Substitutions in a minibinder directed at a restriction endonuclease

A phenylalanine close to the C-terminus marks the binding site on this target, a restriction endonuclease sequence from Enterobacteriaceae that may represent one domain of the enzyme. The starting design, a 63-residue minibinder, rested both of its helices against that ring. All structures and binding effects described here were predicted by computation, not measured.

Target: MLERIKTLPGFPQKISYLRKIDPFVFEELLLHAFEDAGFKITRNAKYTGDGGIDGRFSIDGRKFLIQAKRYSSWVSTAHIQQLDALAKKDNSFAVFCHTGKTRKQTLEAYKAHKRVMIISGEALISLVEGDTRLASRLRTFAGQ

Starting design: SEELRNELRELTLAFDEFINDFLEKAGKKRKKKGKKEESDDEKAARKLWRAFDDLIIAILKAQ

The predicted pose of the binder on its target:
């Protein structure tokens, strides 16, 4: 799985591959990528009523929810709002990893929902390919 | 500051979307022409994305 994506020639092939794999495989691929980046992941396979939270981790005492969602088109702004509300209830941040596309409305929802951190496109590909720089990005955006 | 952190968070998403949209469109055009390898423009965009990410992290770490 991971080795296959590294052999693809560029962004369109890699993102198309991620958009076509089995949703459960996509979720596990992302959780594994976080583990390879050095995060200690608690998988959330039986989380009920959660809007699809796949796992969680902590950095320096700050909690993060992980949601990996395989989209083929536009990201729902309602989904960003729901994820932010869940993160607020859990007193955490939420990392939303998706294969979809964003619009002006997505950016507006993102500005309004500051607990959500979006990883998509080139950032998503870099994460699954083993780039550990994302840990620094997440740590800095959560504060401290 | 919290304000700077939020501004950079928003800017990062906007920049990511610009790069991702550029790479997807350029790659689709290239694929329609039967070319599999990335063009120089695509390679440059990825280098810029990486440099931008490094800058944002450096700015925030200096806080």
């Amino acid at each position: 799985m991971l080795e296959r994506i590294k052999t693809l020639p560029g962004f369109p092939q890699k993102i198309s591959y991620l958009r076509k794999i089995d949703p459960f495989v996509f979720e596990e691929l992302l959780l594994h990528a976080f583990e390879d980046a050095g995060f200690k992941i608690t998988r959330n396979a039986k989380y009920t009523g959660d809007g699809g939270i796949d796992g969680r981790f902590s950095i320096d005492g700050r909690k993060f929810l992980i949601q990996a969602k395989r989209y083929s088109s536009w990201v729902s702004t309602a989904h960003i709002q729901q994820l932010d509300a869940l993160a607020k209830k859990d007193n955490s941040f939420a990392v939303f990893c998706h294969t979809g596309k964003t619009r002006k409305q997505t950016l507006e929802a993102y500005k309004a929902h500051k607990r959500v951190m979006i990883i998509s496109g080139e950032a998503l590909i870099s994460l699954v390919e083993g780039d550990t720089r994302l840990a620094s990005r997440l740590r800095t955006f959560a504060g401290q | 500051s919290e304000e700077l952190r939020n501004e950079l968070r928003e800017l990062t998403l906007a920049f990511d979307e610009f790069i991702n949209d550029f790479l997807e469109k350029a790659g689709k055009k290239r694929k329609k022409k039967g070319k599999k390898e990335e063009s120089d423009d695509e390679k440059a965009a990825r280098k810029l994305w990486r440099a931008f990410d490094d800058l944002i992290i450096a700015i925030l770490k200096a806080q």

The phenylalanine was the target's Phe141. The binder's first helix ran from it across the target's Tyr110 and Leu107 to Phe11, while the second faced Glu122, Arg133 and Arg137. Each round modified the best design so far, termed the incumbent.

1. With A14K+I56V, the complex was predicted to be more tightly bound, and the variant became the incumbent. In the first helix, Ala14 had made no steady contact, whereas lysine reached the target's Leu107, albeit near the like-charged Lys111. In the second, Val56 packed on the target's Phe141 as isoleucine had. The added packing may have helped, but neither substitution was tested alone.

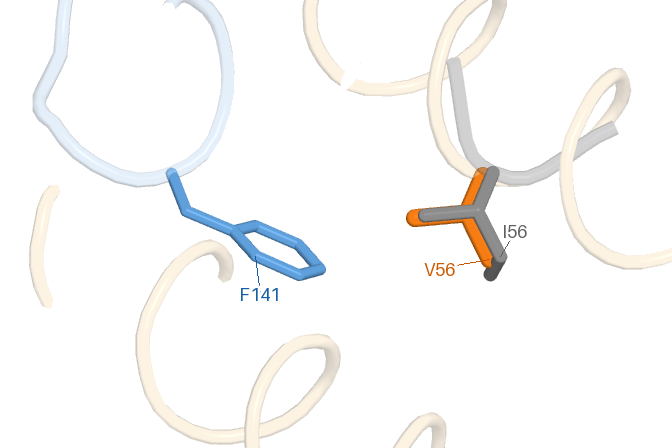
I56V beside the target's Phe141, with the old side chain gray, the new one orange and target residues blue. Dashes in these pictures mark polar contacts in a single prediction; the description keeps to bonds found in a majority of the models.

2. The R46Q+R50M+D53E variant performed far worse than the incumbent in the prediction and could not be placed reliably. These second-helix positions had formed salt bridges with the target: Arg46 to Glu122, Arg50 to Asp131, and Asp53 to Arg133 and Arg137. Removing two charges and lengthening the third side chain plausibly disrupted this network.

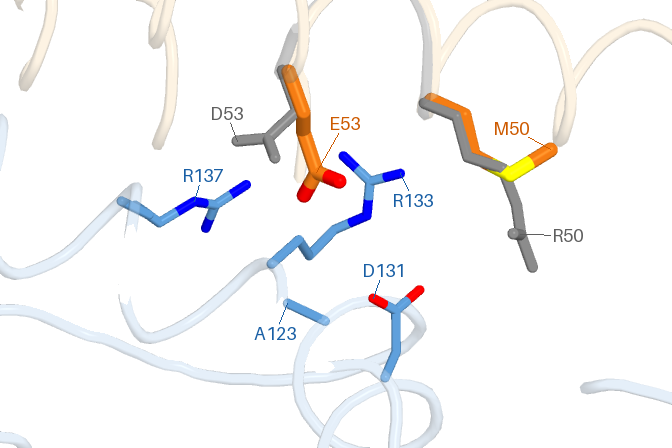
R50M+D53E laid onto the earlier pose, near the target's Asp131, Arg133 and Arg137.

3. Carrying R9M+E10R+E24D, the binder was expected to bind worse than the incumbent. In the first helix, Arg9 had hydrogen-bonded to the target's backbone at Tyr110, His113 and Val116; methionine kept some packing but could not supply those bonds. Arg10 placed a positive charge against the target's Lys111, and Asp24 lacked the glutamate's salt bridge to the target's Arg19.

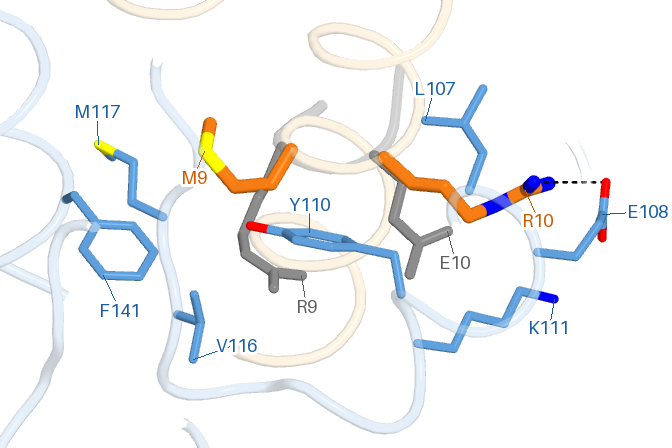
R9M+E10R near the target's Tyr110, Lys111 and Val116.

4. After E10R+R46H, the binder was predicted to bind more loosely. Arg10 lay on the target's Tyr110 rather than Lys111, and its neighbor Arg9 lost some backbone hydrogen bonds while gaining another. His46 retained only a hydrogen bond to the target's Glu122 in place of a salt bridge. Both changes probably reduced charge complementarity.

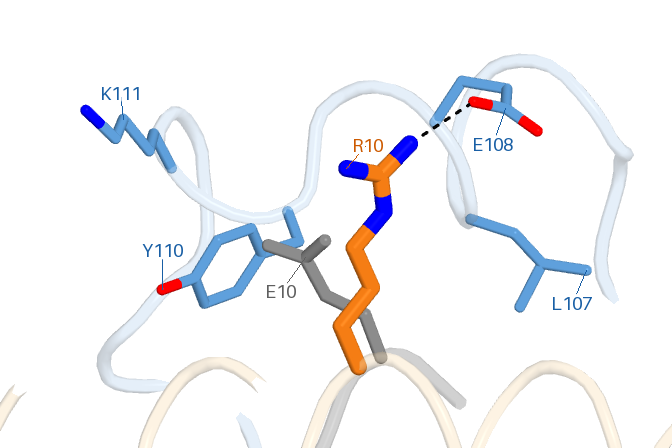
E10R beside the target's Tyr110 and Lys111.

5. Modeling suggested that, upon E10D+E17V+N20D, the binder gained affinity, and all three substitutions were carried forward. The shorter Asp10 still touched the target's Lys111 and added a salt bridge to Lys114, a possible source of the gain. Val17 kept the packing on the target's Thr102 without the glutamate's hydrogen bond. Asp20 reproduced the asparagine's contacts with the target's Phe11, Gly121 and Glu122 backbone.

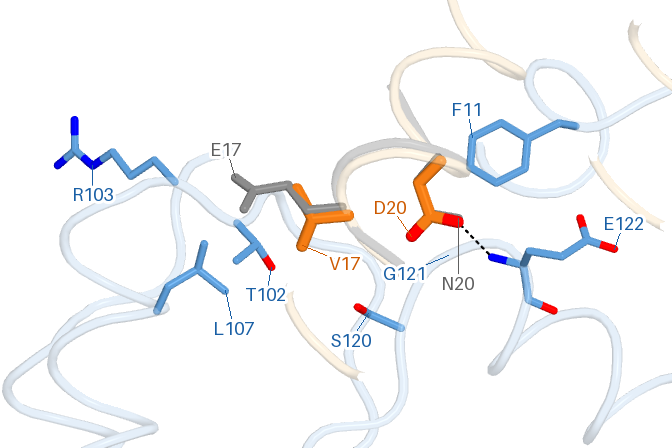
N20D+E17V near the target's Phe11, Thr102, Gly121 and Glu122.

6. With K14F+D16E+W49H, the modeled complex seemed far more loosely bound. Phe14 and Glu16 preserved their predecessors' contacts with the target's Leu107 and Arg137, respectively. In the second helix, however, Trp49 had covered the target's Glu122, Ala123, Ser126 and Arg133, and the smaller histidine only grazed the first two. That lost surface was the likeliest cause, along with the loss of the salt bridge from the binder's Arg46.

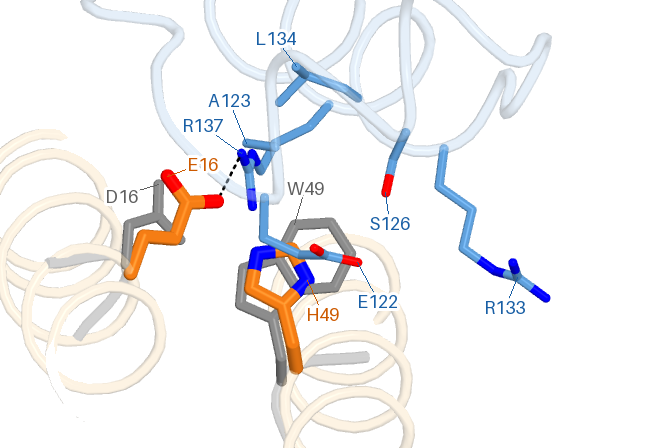
W49H+D16E near the target's Glu122, Ala123, Ser126, Arg133 and Arg137.

7. The K25E+A26V+K61A variant was predicted to perform on par with the incumbent, which was retained. None of these helical positions touched the target steadily before or after, which probably explained why even a charge reversal was tolerated.

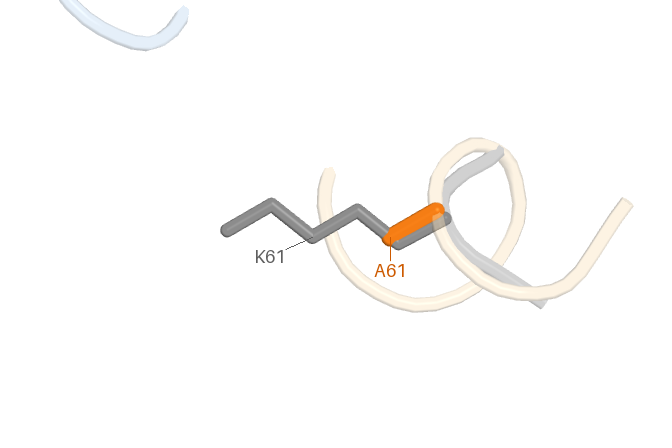
K61A, with no target residue close enough to be drawn.

8. Carrying R5M+W49E+R50V, the binder was predicted to bind far worse, with no dependable pose. Arg5, early in the first helix, had packed on the target's Phe141 and bonded to the Thr140 backbone, and Arg50 had lain against the target's Arg133. Replacing Trp49 both removed a broad ring and put an acid where it would face the target's Glu122, although the individual costs could not be separated.

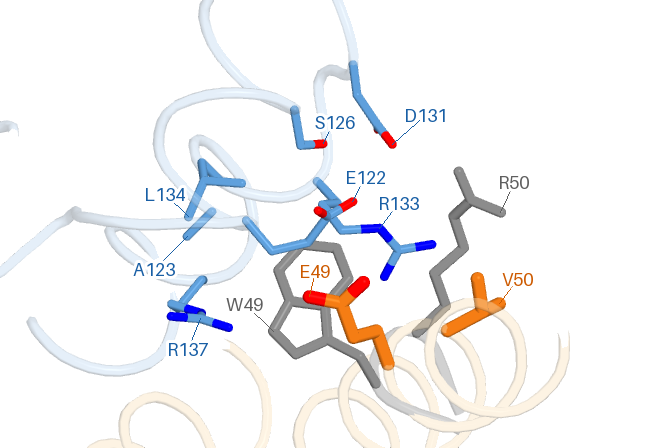
W49E+R50V laid onto the earlier pose, near the target's Glu122, Ser126 and Arg133.

9. After R9K+E38Y, binding was computed to be weaker. Lys9 still reached the target's backbone at His113 and Val116 but bonded to the side chain of Tyr110 instead of its backbone, and the adjacent Asp10 lost its salt bridge. Tyr38, in the binder's loop, settled on the target's Gly10. Positive charge alone apparently did not reproduce arginine's geometry.

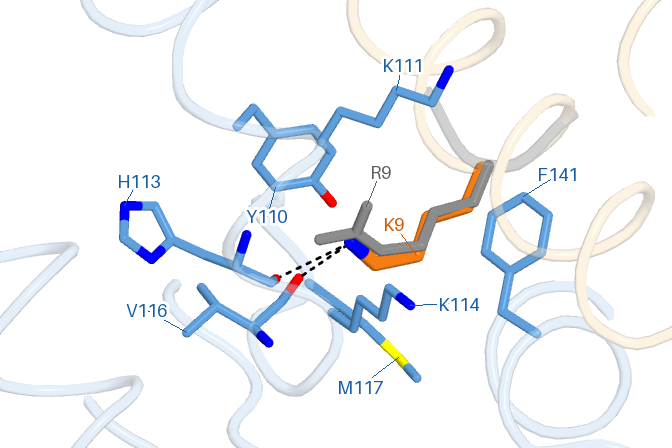
R9K among the target's Tyr110, His113 and Val116.

10. Modeling suggested that, upon R5N+R9A+R50A, the binder lost much of its affinity, and its placement became uncertain. Three long arginines were shortened at once, which presumably withdrew Arg9's backbone bonds together with the packing of Arg5 on the target's Phe141 and of Arg50 on its Arg133.

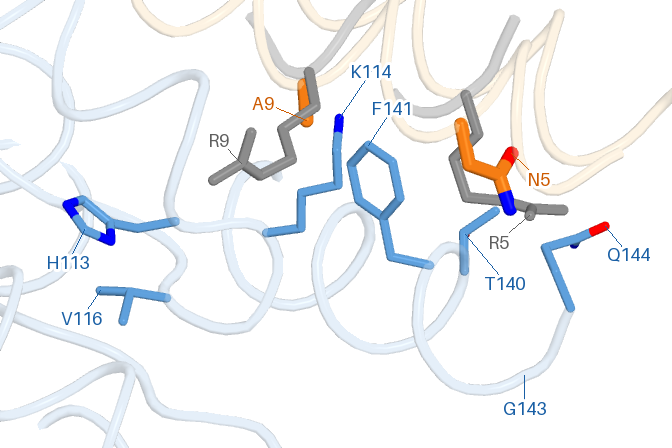
R9A+R5N near the target's His113, Val116, Thr140 and Phe141.

11. With L8Y+D10G+R50E, the predicted complex seemed about as tightly bound, and the incumbent stood. Position 8 remained at the fringe of the target's Phe141. Gly10 gave up the salt bridge to the target's Lys114, while the binder's Glu7 formed one with Lys111. Glu50 kept the packing on the target's Arg133, exchanging a like charge there for another at Asp131. Gains and losses may have canceled; neither Asp10 nor Arg50 appeared indispensable.

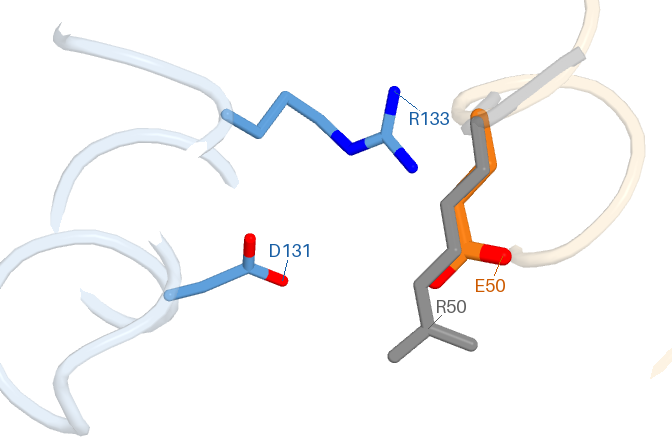
R50E between the target's Asp131 and Arg133.

12. The L13Q+K31N+R50D variant performed far worse in the prediction. Leu13, in the first helix, had nestled against the target's Leu107, Tyr110 and Ile118; glutamine lost Leu107 and brought an amide into this hydrophobic patch. That change seemed the likeliest liability, since Asn31 gained a hydrogen bond to the target's Gln13 and Asp50 a salt bridge to its Arg133.

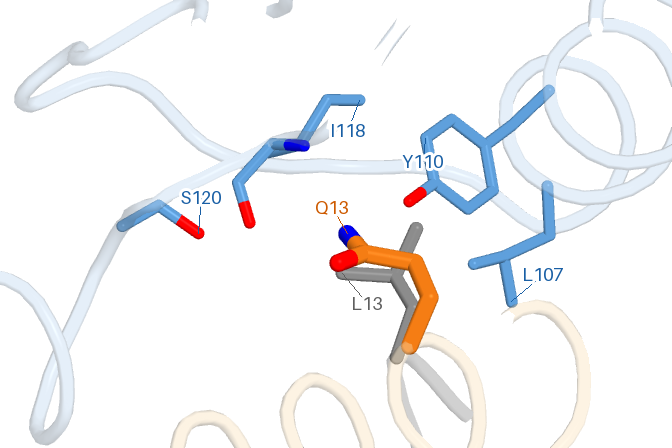
L13Q against the target's Leu107, Tyr110 and Ile118.

13. Carrying D10E+K14A+V56I, three reversions to the starting sequence, the binder was expected to bind worse. Glu10 lacked the salt bridge to the target's Lys114, and the binder's Arg9 lost its bond to the His113 backbone. Ala14 and Ile56 still touched the target's Leu107 and Phe141, so the contacts did not reveal what those two reversions contributed.

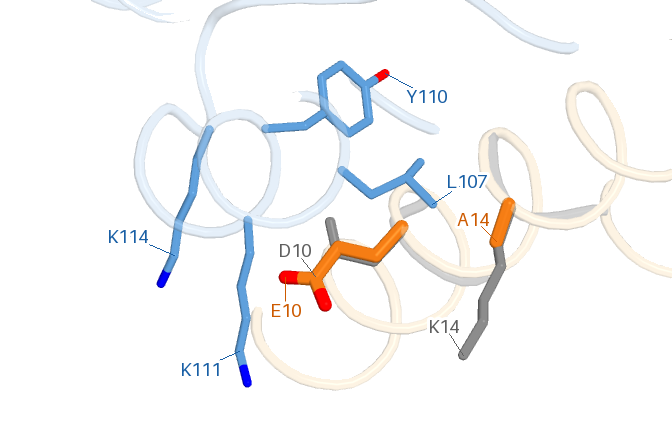
D10E+K14A near the target's Leu107, Lys111 and Lys114.

14. After L13R+V17L+L23A, the binder was predicted to bind far more loosely. Arg13 bonded to the target's backbone at Tyr110 and Val116 but abandoned the leucine's hydrophobic packing. Leu17 shifted from the target's Thr102 to Leu107, and Ala23 scarcely reached the target's Phe11, on which leucine had rested. As in round 12, new polar contacts apparently failed to compensate for lost nonpolar ones.

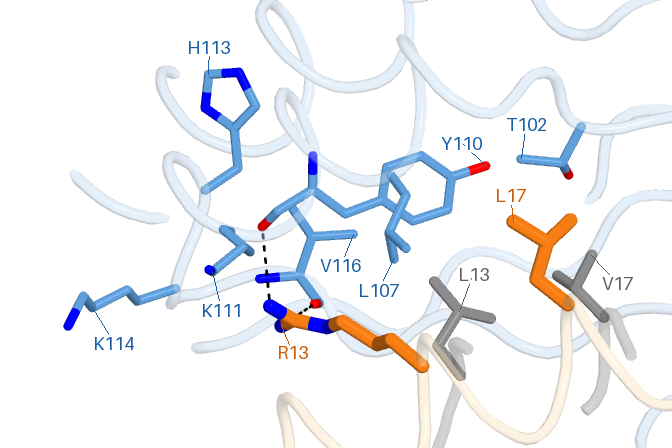
L13R+V17L near the target's Thr102, Leu107, Tyr110 and Val116.

15. Modeling suggested that, upon L8Y+D16Q+D20N, the binder lost affinity. Tyr8 made no steady contact. In the middle of the first helix, Gln16 traded the aspartate's salt bridge with the target's Arg137 for hydrogen bonds to Ile118 and Ser120, and Asn20 also engaged Ser120. Neutral amides thus seemed to suit this stretch less well than the acids did.

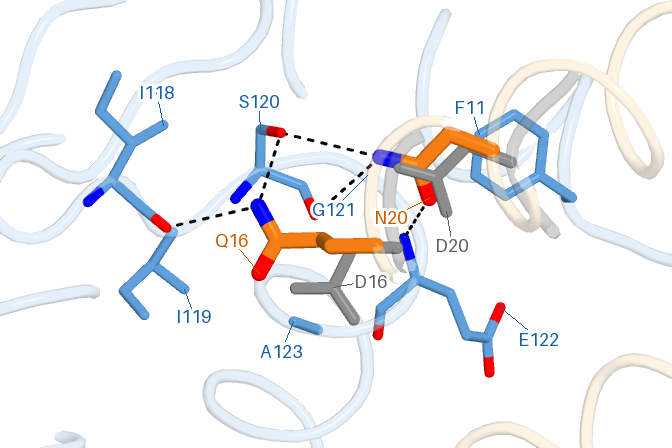
D20N+D16Q near the target's Phe11, Ile118, Ser120 and Glu122.

16. With R5Y+E24D+K31Q, the complex was predicted to be more tightly bound, and the variant became the incumbent. Tyr5 gave up arginine's bond to the target's Thr140 backbone and packed on Phe141 and Gln144, offering an aromatic partner to the phenylalanine. Gln31 packed against and hydrogen-bonded to the target's Gln13, which lysine had only brushed, while Asp24 stayed on the target's Phe11. Either new contact could have supplied the gain.

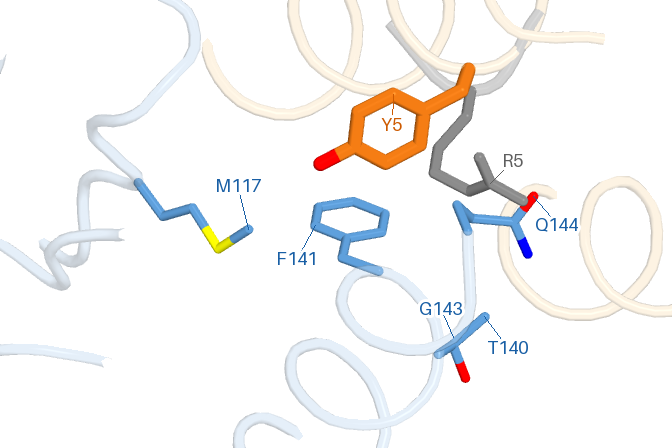
R5Y beside the target's Thr140, Phe141 and Gln144.

17. The R9L+T12W+R50Q variant was predicted to perform far worse than the incumbent and had no trustworthy pose. Leucine could not form Arg9's backbone bonds, and tryptophan may have crowded the space that Thr12 occupied against the target's Arg137 and Phe141. The effect of Gln50, replacing an arginine that lay on the target's Arg133, remained unresolved.

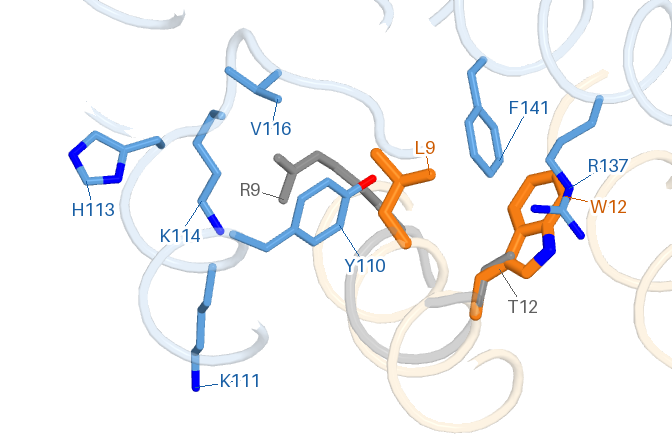
R9L+T12W laid onto the earlier pose, near the target's Tyr110, Val116, Arg137 and Phe141.

The best design was that of round 16, which combined the substitutions of rounds 1, 5 and 16. It had a confidently modeled interface and was predicted to bind far better than the starting design.

Final design: SEELYNELRDLTLKFDVFIDDFLDKAGKKRQKKGKKEESDDEKAARKLWRAFDDLVIAILKAQ

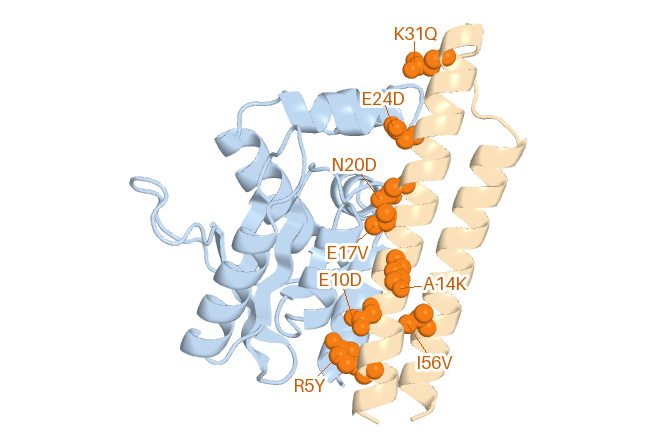
The final complex, with the target pale blue, the binder pale orange and side chains that differ from the start as orange spheres.

Because substitutions were always made in groups, the preferences of single positions were inferred. In the binder's first helix, the predictions favored arginine at 9 to bond to the target's backbone from Tyr110 to Val116, leucine at 13 for the Leu107, Tyr110 and Ile118 patch, and aspartate at 16 facing Arg137. In the second, they favored arginine at 46 opposite the target's Glu122, a broad tryptophan at 49, and aspartate at 53 between Arg133 and Arg137. Tyr5, Thr12, Val56 and Leu60 surrounded the target's Phe141, while the binder's Asp10, Lys14, Val17, Asp20, Leu23 and Gln31 completed the preferred face.

The predictions argued against replacing the binder's Arg9 or Trp49, putting polar side chains at 13, placing arginine at 10 beside the target's lysines, and neutralizing the acids at 16 and 20 together. Positions 25, 26 and 61 tolerated change, apparently because they lay off the interface.